# Substitutions in a minibinder against UPF0122 protein MCORR_v1c00630

The surface covered by the binder comprised an N-terminal helix, an acidic loop flanked by aromatic residues, and the helices just beyond it. It belongs to the target, UPF0122 protein MCORR_v1c00630 from Entomoplasmataceae. The 93-residue binder met it mainly through its second helix, with support from its first.

Target sequence: MMKNRVEKNIEISKLFDCYKNLLTDKQVEYFELYFAEDLSFQEIADEKSISKTAVHDAINKIINILKDLESKLKLSEKKEKINLLLNQYESDNSKINEILQKIKEIN

Starting binder sequence: LSGLSREEKIRALKRAIASLKRAVRRAKEGHERELARIDREEAALGAGMSPAERAKIKQDRKDDEYYFGYDMQNFNDKIARNRELLREVEAES

Structure prediction before any mutation:
């Protein structure tokens, strides 16, 4: 089933959270301007004094880097699977919940 | 939204929708400015416009339509998703 653009953007933001330390500071800035601050291609192009095509190419490069990292490392996928298991085992037992919370904080 | 009350979630979602609507307005204004810029460049070149210059004008219009459309779809999809979430939260009576 094909995902709509919003679902794709949510997925790429999860990848960014996992891998942003492997991006350059400039790449992090481009990503945040477009996906977090909701600036248009024109607005970013104007701010950076470059063409809209250059903005588009920069953002696509970042997306491809994030997808490549996830294809090899699968950190986002593993994080989601661990979170699902943690949610399944929530309990009235305070010792169990303390352990689950500590795992969630690491994850 | 984790750990927020129902009312806090509603307020956050409404704020997000308003912010995205402002992004839509900015994108429309930017699109209008770019079309005006292209029109001025075309007029300034006039009848003596070379084939290369004519091709650039056409390409600039194509690029604006493509990237403006891309931005508008993205913003409108985000608004629609936030409205859906708002309806779900409001139904949690």
């Amino acid at each position: 089933m094909m995902k709509n653009r919003v679902e794709k953007n949510i997925e790429i933001s999860k990848l960014f959270d996992c891998y942003k330390n492997l991006l350059t500071d400039k790449q992090v800035e481009y990503f945040e301007l477009y996906f977090a601050e909701d600036l248009s291609f024109q607005e970013i192009a104007d701010e950076k004094s470059i063409s809209k095509t250059a903005v588009h190419d920069a953002i696509n490069k970042i997306i491809n880097i994030l997808k490549d990292l996830e294809s090899k490392l699968k950190l986002s996928e593993k994080k989601e699977k661990i979170n699902l298991l943690l949610n399944q085992y929530e309990s009235d037992n305070s010792k169990i919940n303390e352990i689950l919370q500590k795992i969630k904080e690491i994850n | 939204l984790s750990g927020l009350s129902r009312e806090e979630k509603i307020r956050a979602l409404k704020r997000a929708i308003a912010s995205l609507k402002r992004a839509v307005r900015r994108a429309k204004e930017g699109h209008e400015r770019e079309l005006a810029r292209i029109d001025r460049e075309e007029a300034a070149l006039g009848a003596g416009m070379s084939p290369a210059e004519r091709a650039k004008i056409k390409q600039d219009r194509k690029d604006d339509e493509y990237y403006f459309g891309y931005d508008m779809q993205n913003f409108n999809d985000k608004i629609a998703r936030n409205r859906e979430l708002l309806r779900e939260v409001e139904a949690e009576s």

All structures and effects described here were computed, and none was confirmed by experiment. Each step was built on and compared with the reference, meaning the best design up to that point. Substituted residues always belong to the binder.

## Step 1: tyrosine 67 to phenylalanine, tyrosine 70 to leucine, glutamine 73 to methionine

In the second helix, Tyr67 lay against target Phe41, Lys52, Thr53 and His56. Tyr70 contacted target Arg5, Tyr34 and Phe41 and hydrogen-bonded to Arg5, which Gln73 only grazed.

The modelled interface improved greatly, and this variant became the reference. Phe67 kept the same neighbors, Leu70 touched only target Phe41, and Met73 had no steady partner. Binder Asp64 lost its salt bridge to target Lys52. Nonpolar side chains may suit the surroundings of Phe41, but the sparser contacts neither explain the gain nor single out a substitution.

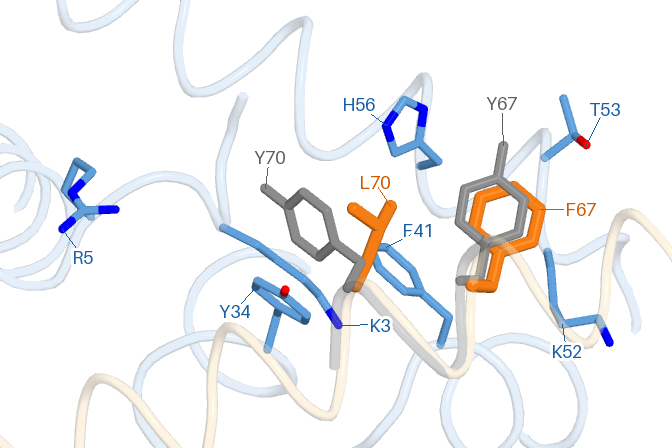
Tyrosine 67 to phenylalanine and tyrosine 70 to leucine, with old side chains gray, new ones orange, and target residues including Arg5, Phe41 and His56 blue. Throughout, dashed lines are the polar contacts of just the one model drawn; the description keeps to bonds found in a majority of the models.

## Step 2: phenylalanine 67 to tyrosine

This substitution returned a hydroxyl to the ring lying on target Phe41, Lys52, Thr53 and His56. It was predicted to be neutral, and Phe67 stayed. Tyr67 preserved the packing and added a hydrogen bond to target Thr53, which perhaps only replaced one to water. The earlier gain therefore probably came from position 70, position 73 or both.

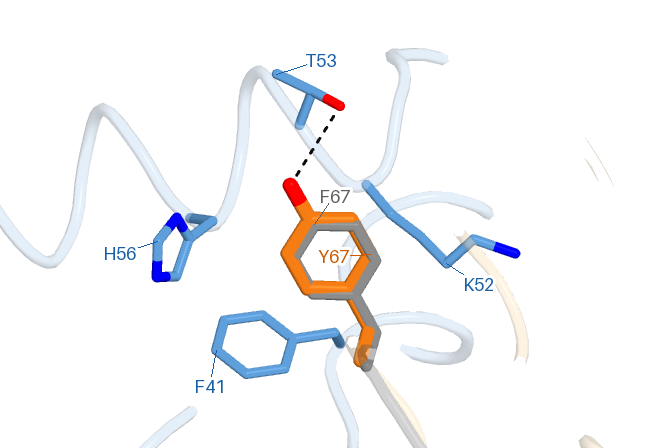
Phenylalanine 67 to tyrosine beside target Phe41, Lys52, Thr53 and His56.

## Step 3: leucine 20 to valine

Leu20, in the first helix, rested on target loop residue Asp38. Shortening it left predicted affinity essentially unchanged, and the reference stood. Val20 scarcely reached Asp38; binder Asn74 gained packing with target Tyr34, while binder Arg26 lost packing with target Glu43. The leucine contact seemed to contribute little.

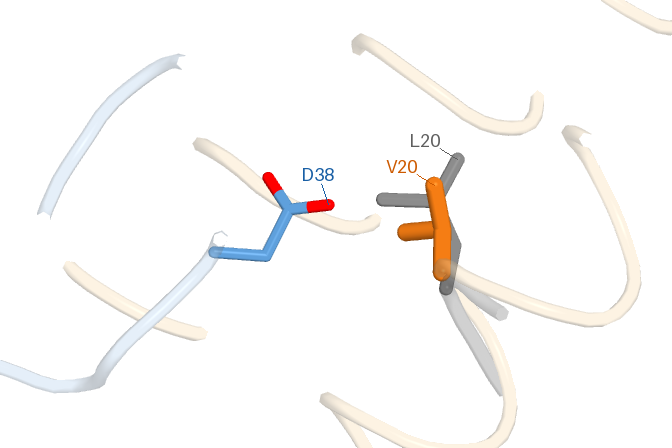
Leucine 20 to valine near target Asp38.

## Step 4: asparagine 74 to arginine

Asn74, in the second helix, had hydrogen-bonded to target Asn9 in the starting model. The arginine variant outperformed the reference in silico and replaced it. Arg74 lay against target Tyr34 and hydrogen-bonded to its side chain, as well as to the target backbone at Tyr34 and Leu39. Its length and multiple donors probably let it reach acceptors unavailable to asparagine.

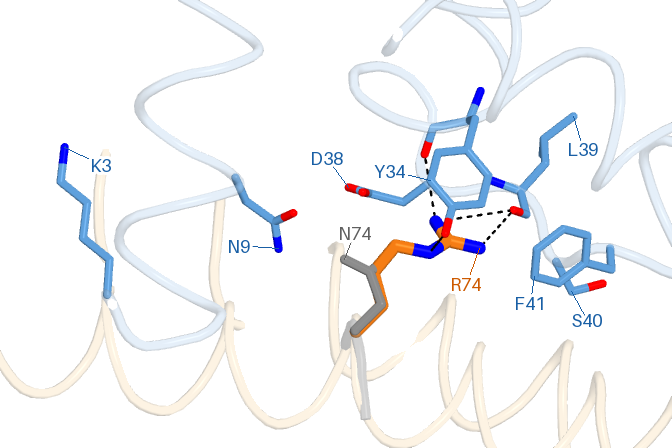
Asparagine 74 to arginine among target Asn9, Tyr34, Asp38 and Leu39.

## Step 5: lysine 78 to arginine, arginine 81 to tyrosine

Farther along that helix, Lys78 formed a salt bridge with target Asp38 and a hydrogen bond to the backbone of target Phe35. Arg81 touched target Val6.

Predicted affinity increased, and both substitutions entered the reference. Arg78 kept only the salt bridge, while Tyr81 spread across target Met2, Lys3, Val6 and Ile10. Binder Asp77 gained contact with target Met2, and binder Leu20 eased away from target Asp38. An aromatic ring plausibly suited this largely nonpolar helix face, although neither substitution was tested alone.

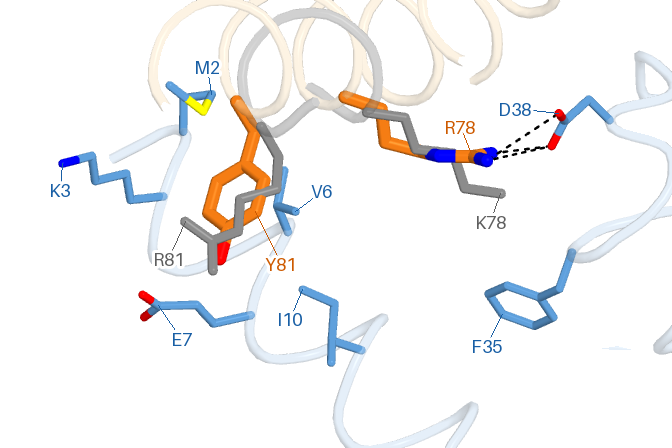
Lysine 78 to arginine and arginine 81 to tyrosine, with target Met2, Val6, Ile10 and Asp38.

## Step 6: phenylalanine 75 to leucine, aspartate 77 to phenylalanine

Within the second helix, Phe75 leaned on target Asp38, while Asp77 touched target Met2 and formed a salt bridge with target Arg5. The calculation strongly disfavored the pair, which was discarded.

Leu75 still met Asp38, and Phe77 covered target Met2, Arg5 and Val6. New polar contacts appeared elsewhere, but binder Ala80 lost target Met2. Covering Arg5 while removing its countercharge may have been costly, as may losing the ring at position 75.

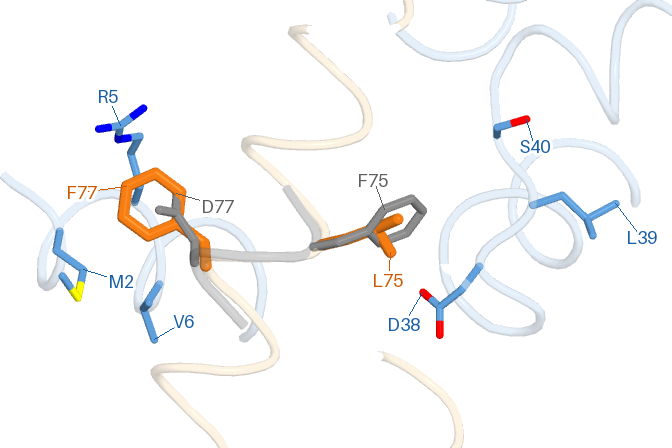
Phenylalanine 75 to leucine and aspartate 77 to phenylalanine, with target Met2, Arg5, Val6 and Asp38.

## Step 7: alanine 23 to threonine, aspartate 63 to valine, alanine 80 to isoleucine

Ala23, in the first helix, brushed target Asp38. In the second, Asp63 skirted target Lys52 and Thr53, and Ala80 contacted target Met2. The modelled interface neither improved nor deteriorated, so the reference was retained. Thr23 and Val63 remained marginal, Ile80 kept Met2, and binder Arg78 gained target Val6. These positions were probably too peripheral to matter much.

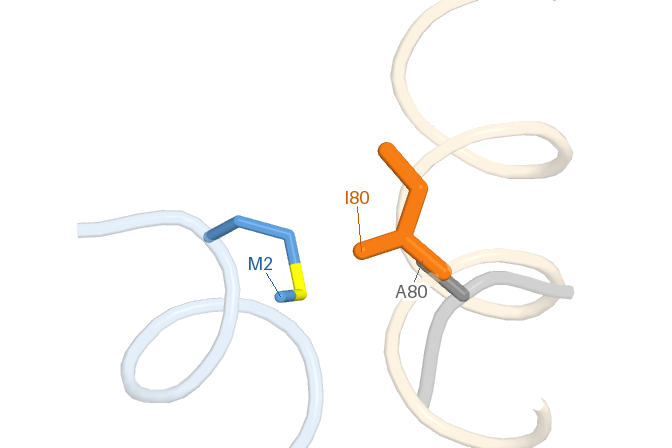
Alanine 80 to isoleucine beside target Met2.

## Step 8: leucine 20 to histidine, aspartate 71 to histidine

Leu20 now hardly reached target Asp38, whereas Asp71, in the second helix, sat against target Ser40 and Phe41 and hydrogen-bonded to the Phe41 backbone. Predicted affinity decreased sharply, and neither histidine was kept.

His20 stayed marginal, and His71 retained only Ser40. Binder Arg74 traded its hydrogen bonds to the target Tyr34 side chain and Leu39 backbone for a salt bridge with target Asp38, and binder Tyr81 lost target Ile10. Disruption around position 71 seemed the likelier cause, though it was not isolated.

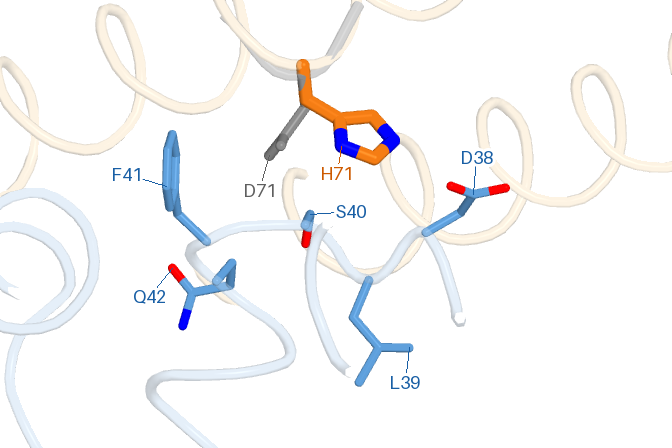
Aspartate 71 to histidine against target Asp38, Leu39, Ser40 and Phe41.

## Step 9: phenylalanine 67 to tyrosine, tyrosine 81 to phenylalanine

Phe67 occupied the patch around target Phe41 and His56, and Tyr81 covered target Met2, Lys3, Val6 and Ile10. The exchange performed on a par with the reference in silico and was not adopted. Tyr67 again hydrogen-bonded to target Thr53, while Phe81 held only Val6 and Ile10. At both positions the hydroxyl appeared dispensable.

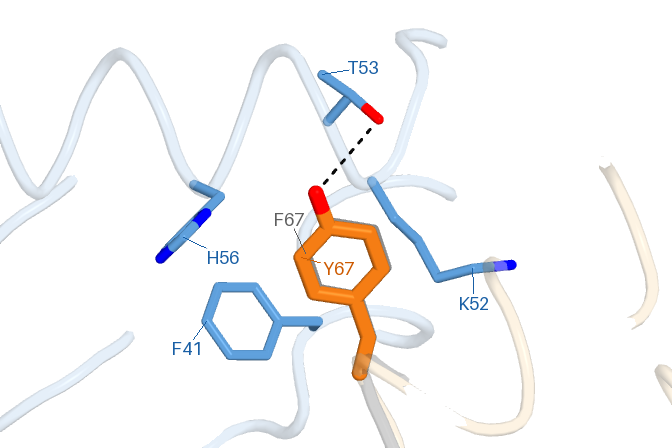
Phenylalanine 67 to tyrosine among target Phe41, Lys52, Thr53 and His56.

## Step 10: aspartate 63 to asparagine, phenylalanine 67 to leucine

Asp63 lay at the fringe of target Lys52 and Thr53, both of which Phe67 contacted along with target Phe41 and His56. The pair was predicted to be neutral, leaving the reference in place. Leu67 lost Thr53, Asn63 hydrogen-bonded to it, and binder Asp64 regained its salt bridge with Lys52. An aliphatic side chain may suffice at position 67, unless the polar gains masked a loss.

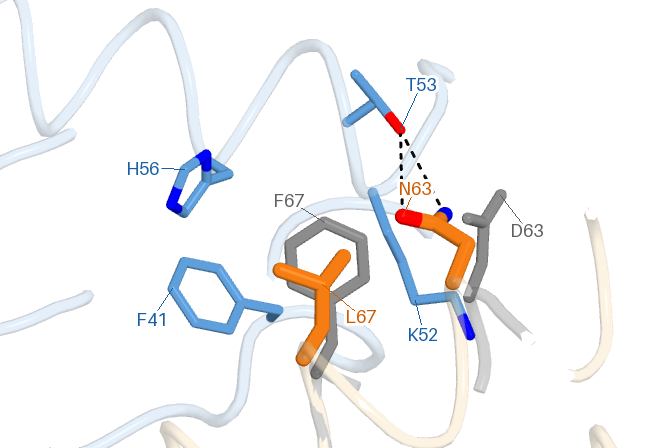
Aspartate 63 to asparagine and phenylalanine 67 to leucine, with target Phe41, Lys52, Thr53 and His56.

## Step 11: aspartate 71 to glutamate

This substitution lengthened the acid that touched target Ser40 and bonded to the backbone of target Phe41. It was predicted to be deleterious, and aspartate was retained. Glu71 contacted both residues but lost the backbone hydrogen bond, and binder Arg74 lost its bond to the target Tyr34 side chain. Binder Asp64 paired with target Lys52 again. Since charge was conserved, the site probably depended on aspartate's shorter reach.

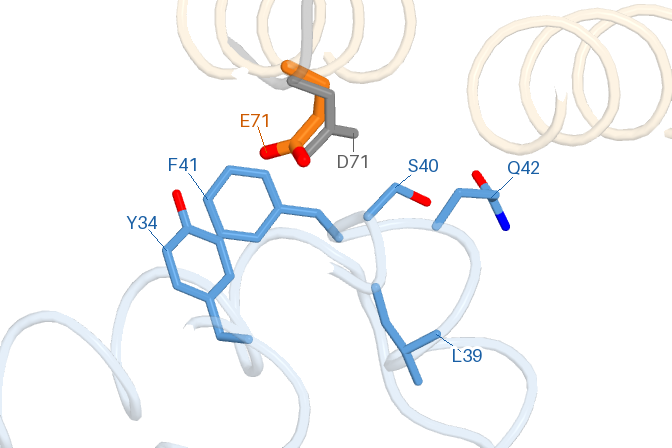
Aspartate 71 to glutamate near target Tyr34, Ser40 and Phe41.

## Step 12: methionine 73 to glutamate, aspartate 77 to arginine, tyrosine 81 to arginine

All three positions faced the target's N-terminal helix: Met73 now rested on its Arg5, Asp77 engaged its Met2 and Arg5, and Tyr81 spanned its face from Met2 to Ile10. The variant underperformed in silico and was set aside.

Glu73 and Arg77 found no stable partners, Arg81 reached only target Val6, and binder Ala80 lost target Met2. Reduced nonpolar cover and added positive charge near target Lys3 and Arg5 could both have contributed.

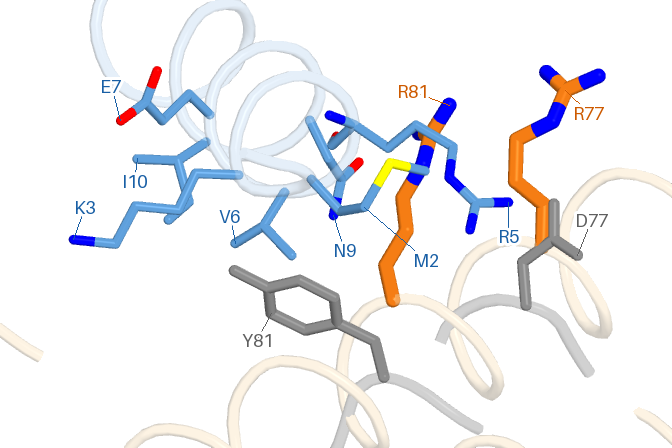
Aspartate 77 to arginine and tyrosine 81 to arginine, with target Met2, Arg5, Val6 and Ile10.

## Step 13: glutamate 34 to aspartate, methionine 73 to aspartate, arginine 74 to histidine

Glu34, in the binder's first helix, formed a salt bridge with target Lys52. Met73 contacted target Arg5, and Arg74 bridged target Tyr34 and Leu39. The modelled interface deteriorated, and the reference was kept.

Asp34 lost the salt bridge, although Asp73 made one with Arg5. His74 touched target Tyr34 and Phe35 but hydrogen-bonded only to the Tyr34 backbone. The binder's first helix gained contacts with target Asp38, while its Asp77 and Ala80 lost target Met2. Insufficient reach at position 34 or 74 was a plausible cause.

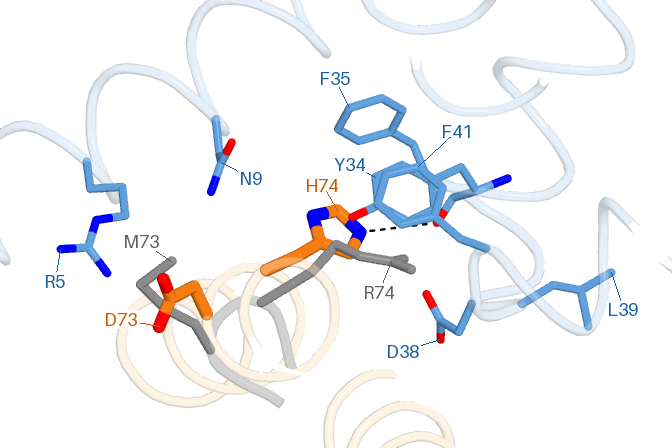
Methionine 73 to aspartate and arginine 74 to histidine, with target Arg5, Tyr34, Phe35 and Leu39.

## Step 14: aspartate 63 to tyrosine, methionine 73 to tyrosine

Asp63 made only glancing contact with target Lys52 and Thr53, and Met73 lay on target Arg5. The two tyrosines were predicted to be strongly deleterious and were dropped. Tyr63 grazed Thr53 and Tyr73 kept Arg5, but binder Glu34 lost its salt bridge to Lys52, and binder Asp77 and Ala80 lost target Met2. The local contacts did not explain so large an effect; added bulk may have shifted the binder.

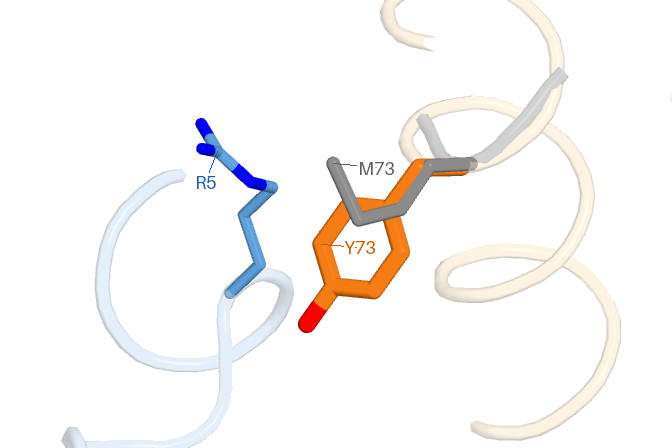
Methionine 73 to tyrosine beside target Arg5.

## Step 15: arginine 26 to tyrosine, alanine 27 to glutamine

From the first helix, Arg26 hydrogen-bonded to the backbone of target Asp38 and formed a salt bridge with target Glu43. Ala27 just reached target Ser40. The variant was heavily disfavored by the calculation and was not kept. It could not be placed reliably on the target, so its contacts were unknown. Loss of the arginine's polar links, or crowding of the loop by glutamine, might account for the result.

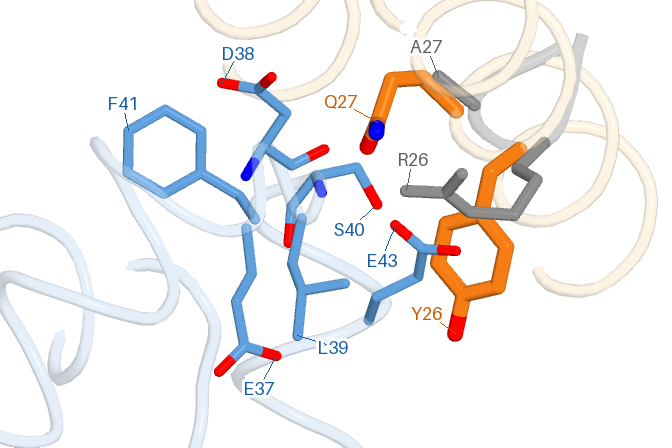
Arginine 26 to tyrosine and alanine 27 to glutamine, overlaid on the reference pose near target Asp38, Ser40 and Glu43.

## Step 16: glutamate 84 to leucine

Glu84, late in the second helix, made faint contact with target Lys3. Predicted affinity held roughly level, and glutamate stayed. Leu84 merely brushed target Met2, suggesting that it lay too far out to add useful nonpolar packing.

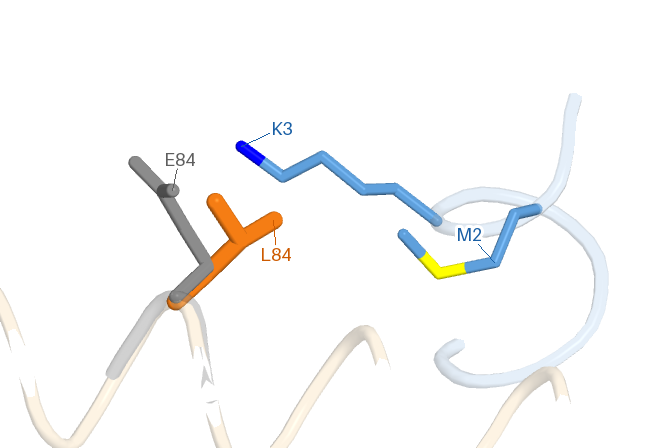
Glutamate 84 to leucine near target Met2 and Lys3.

## Step 17: alanine 80 to isoleucine

Ala80, which touched target Met2, was this time enlarged on its own. The calculation showed no clear preference, and the reference stood. Ile80 contacted the same methionine and nothing new, so the extra bulk was apparently tolerated without benefit.

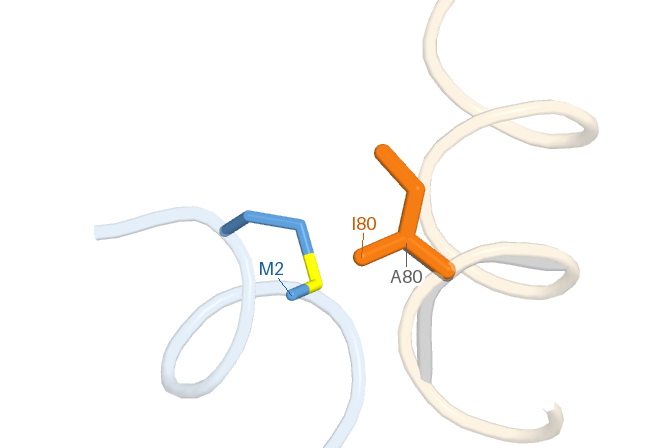
Alanine 80 to isoleucine against target Met2.

## The final design and what the predictions favored

The best design emerged from step 5 and carried Phe67, Leu70, Met73, Arg74, Arg78 and Tyr81. It far outperformed the starting binder in silico, and its interface was modelled with confidence.

Final binder sequence: LSGLSREEKIRALKRAIASLKRAVRRAKEGHERELARIDREEAALGAGMSPAERAKIKQDRKDDEYFFGLDMMRFNDRIAYNRELLREVEAES

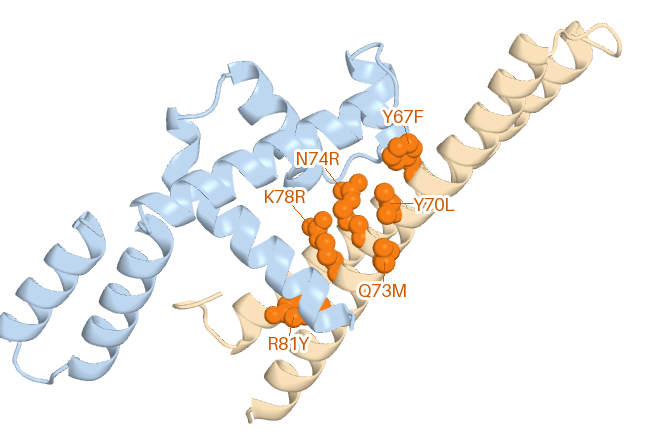
The final complex, with the target pale blue, the binder pale orange, and side chains that differ from the start as orange spheres.

The predictions favored a closely fitted polar center around the target's loop. This meant a short acid at binder position 71 for the target Phe41 backbone, and arginine at 74 for target Tyr34 and Leu39, both supported by single substitutions. Combined substitutions also suggested keeping binder Arg26 against target Asp38 and Glu43, binder Glu34 against target Lys52, and binder Asp77 against target Arg5. Binder Phe75 and Arg78 completed the cover of Asp38.

On either side, the favored designs offered hydrophobic packing: leucine at 70 and an aromatic residue, or possibly leucine, at 67 beside target Phe41; methionine at 73 along target Arg5; and an aromatic ring at 81 over target Val6 and Ile10. Modest changes at binder positions 20, 23, 63, 80 and 84 made little difference. The calculations disfavored lengthening the acid at 71, along with combinations that removed Arg26 or Arg74, put histidine at 71, placed phenylalanine or arginine at 77, or introduced tyrosines at both 63 and 73.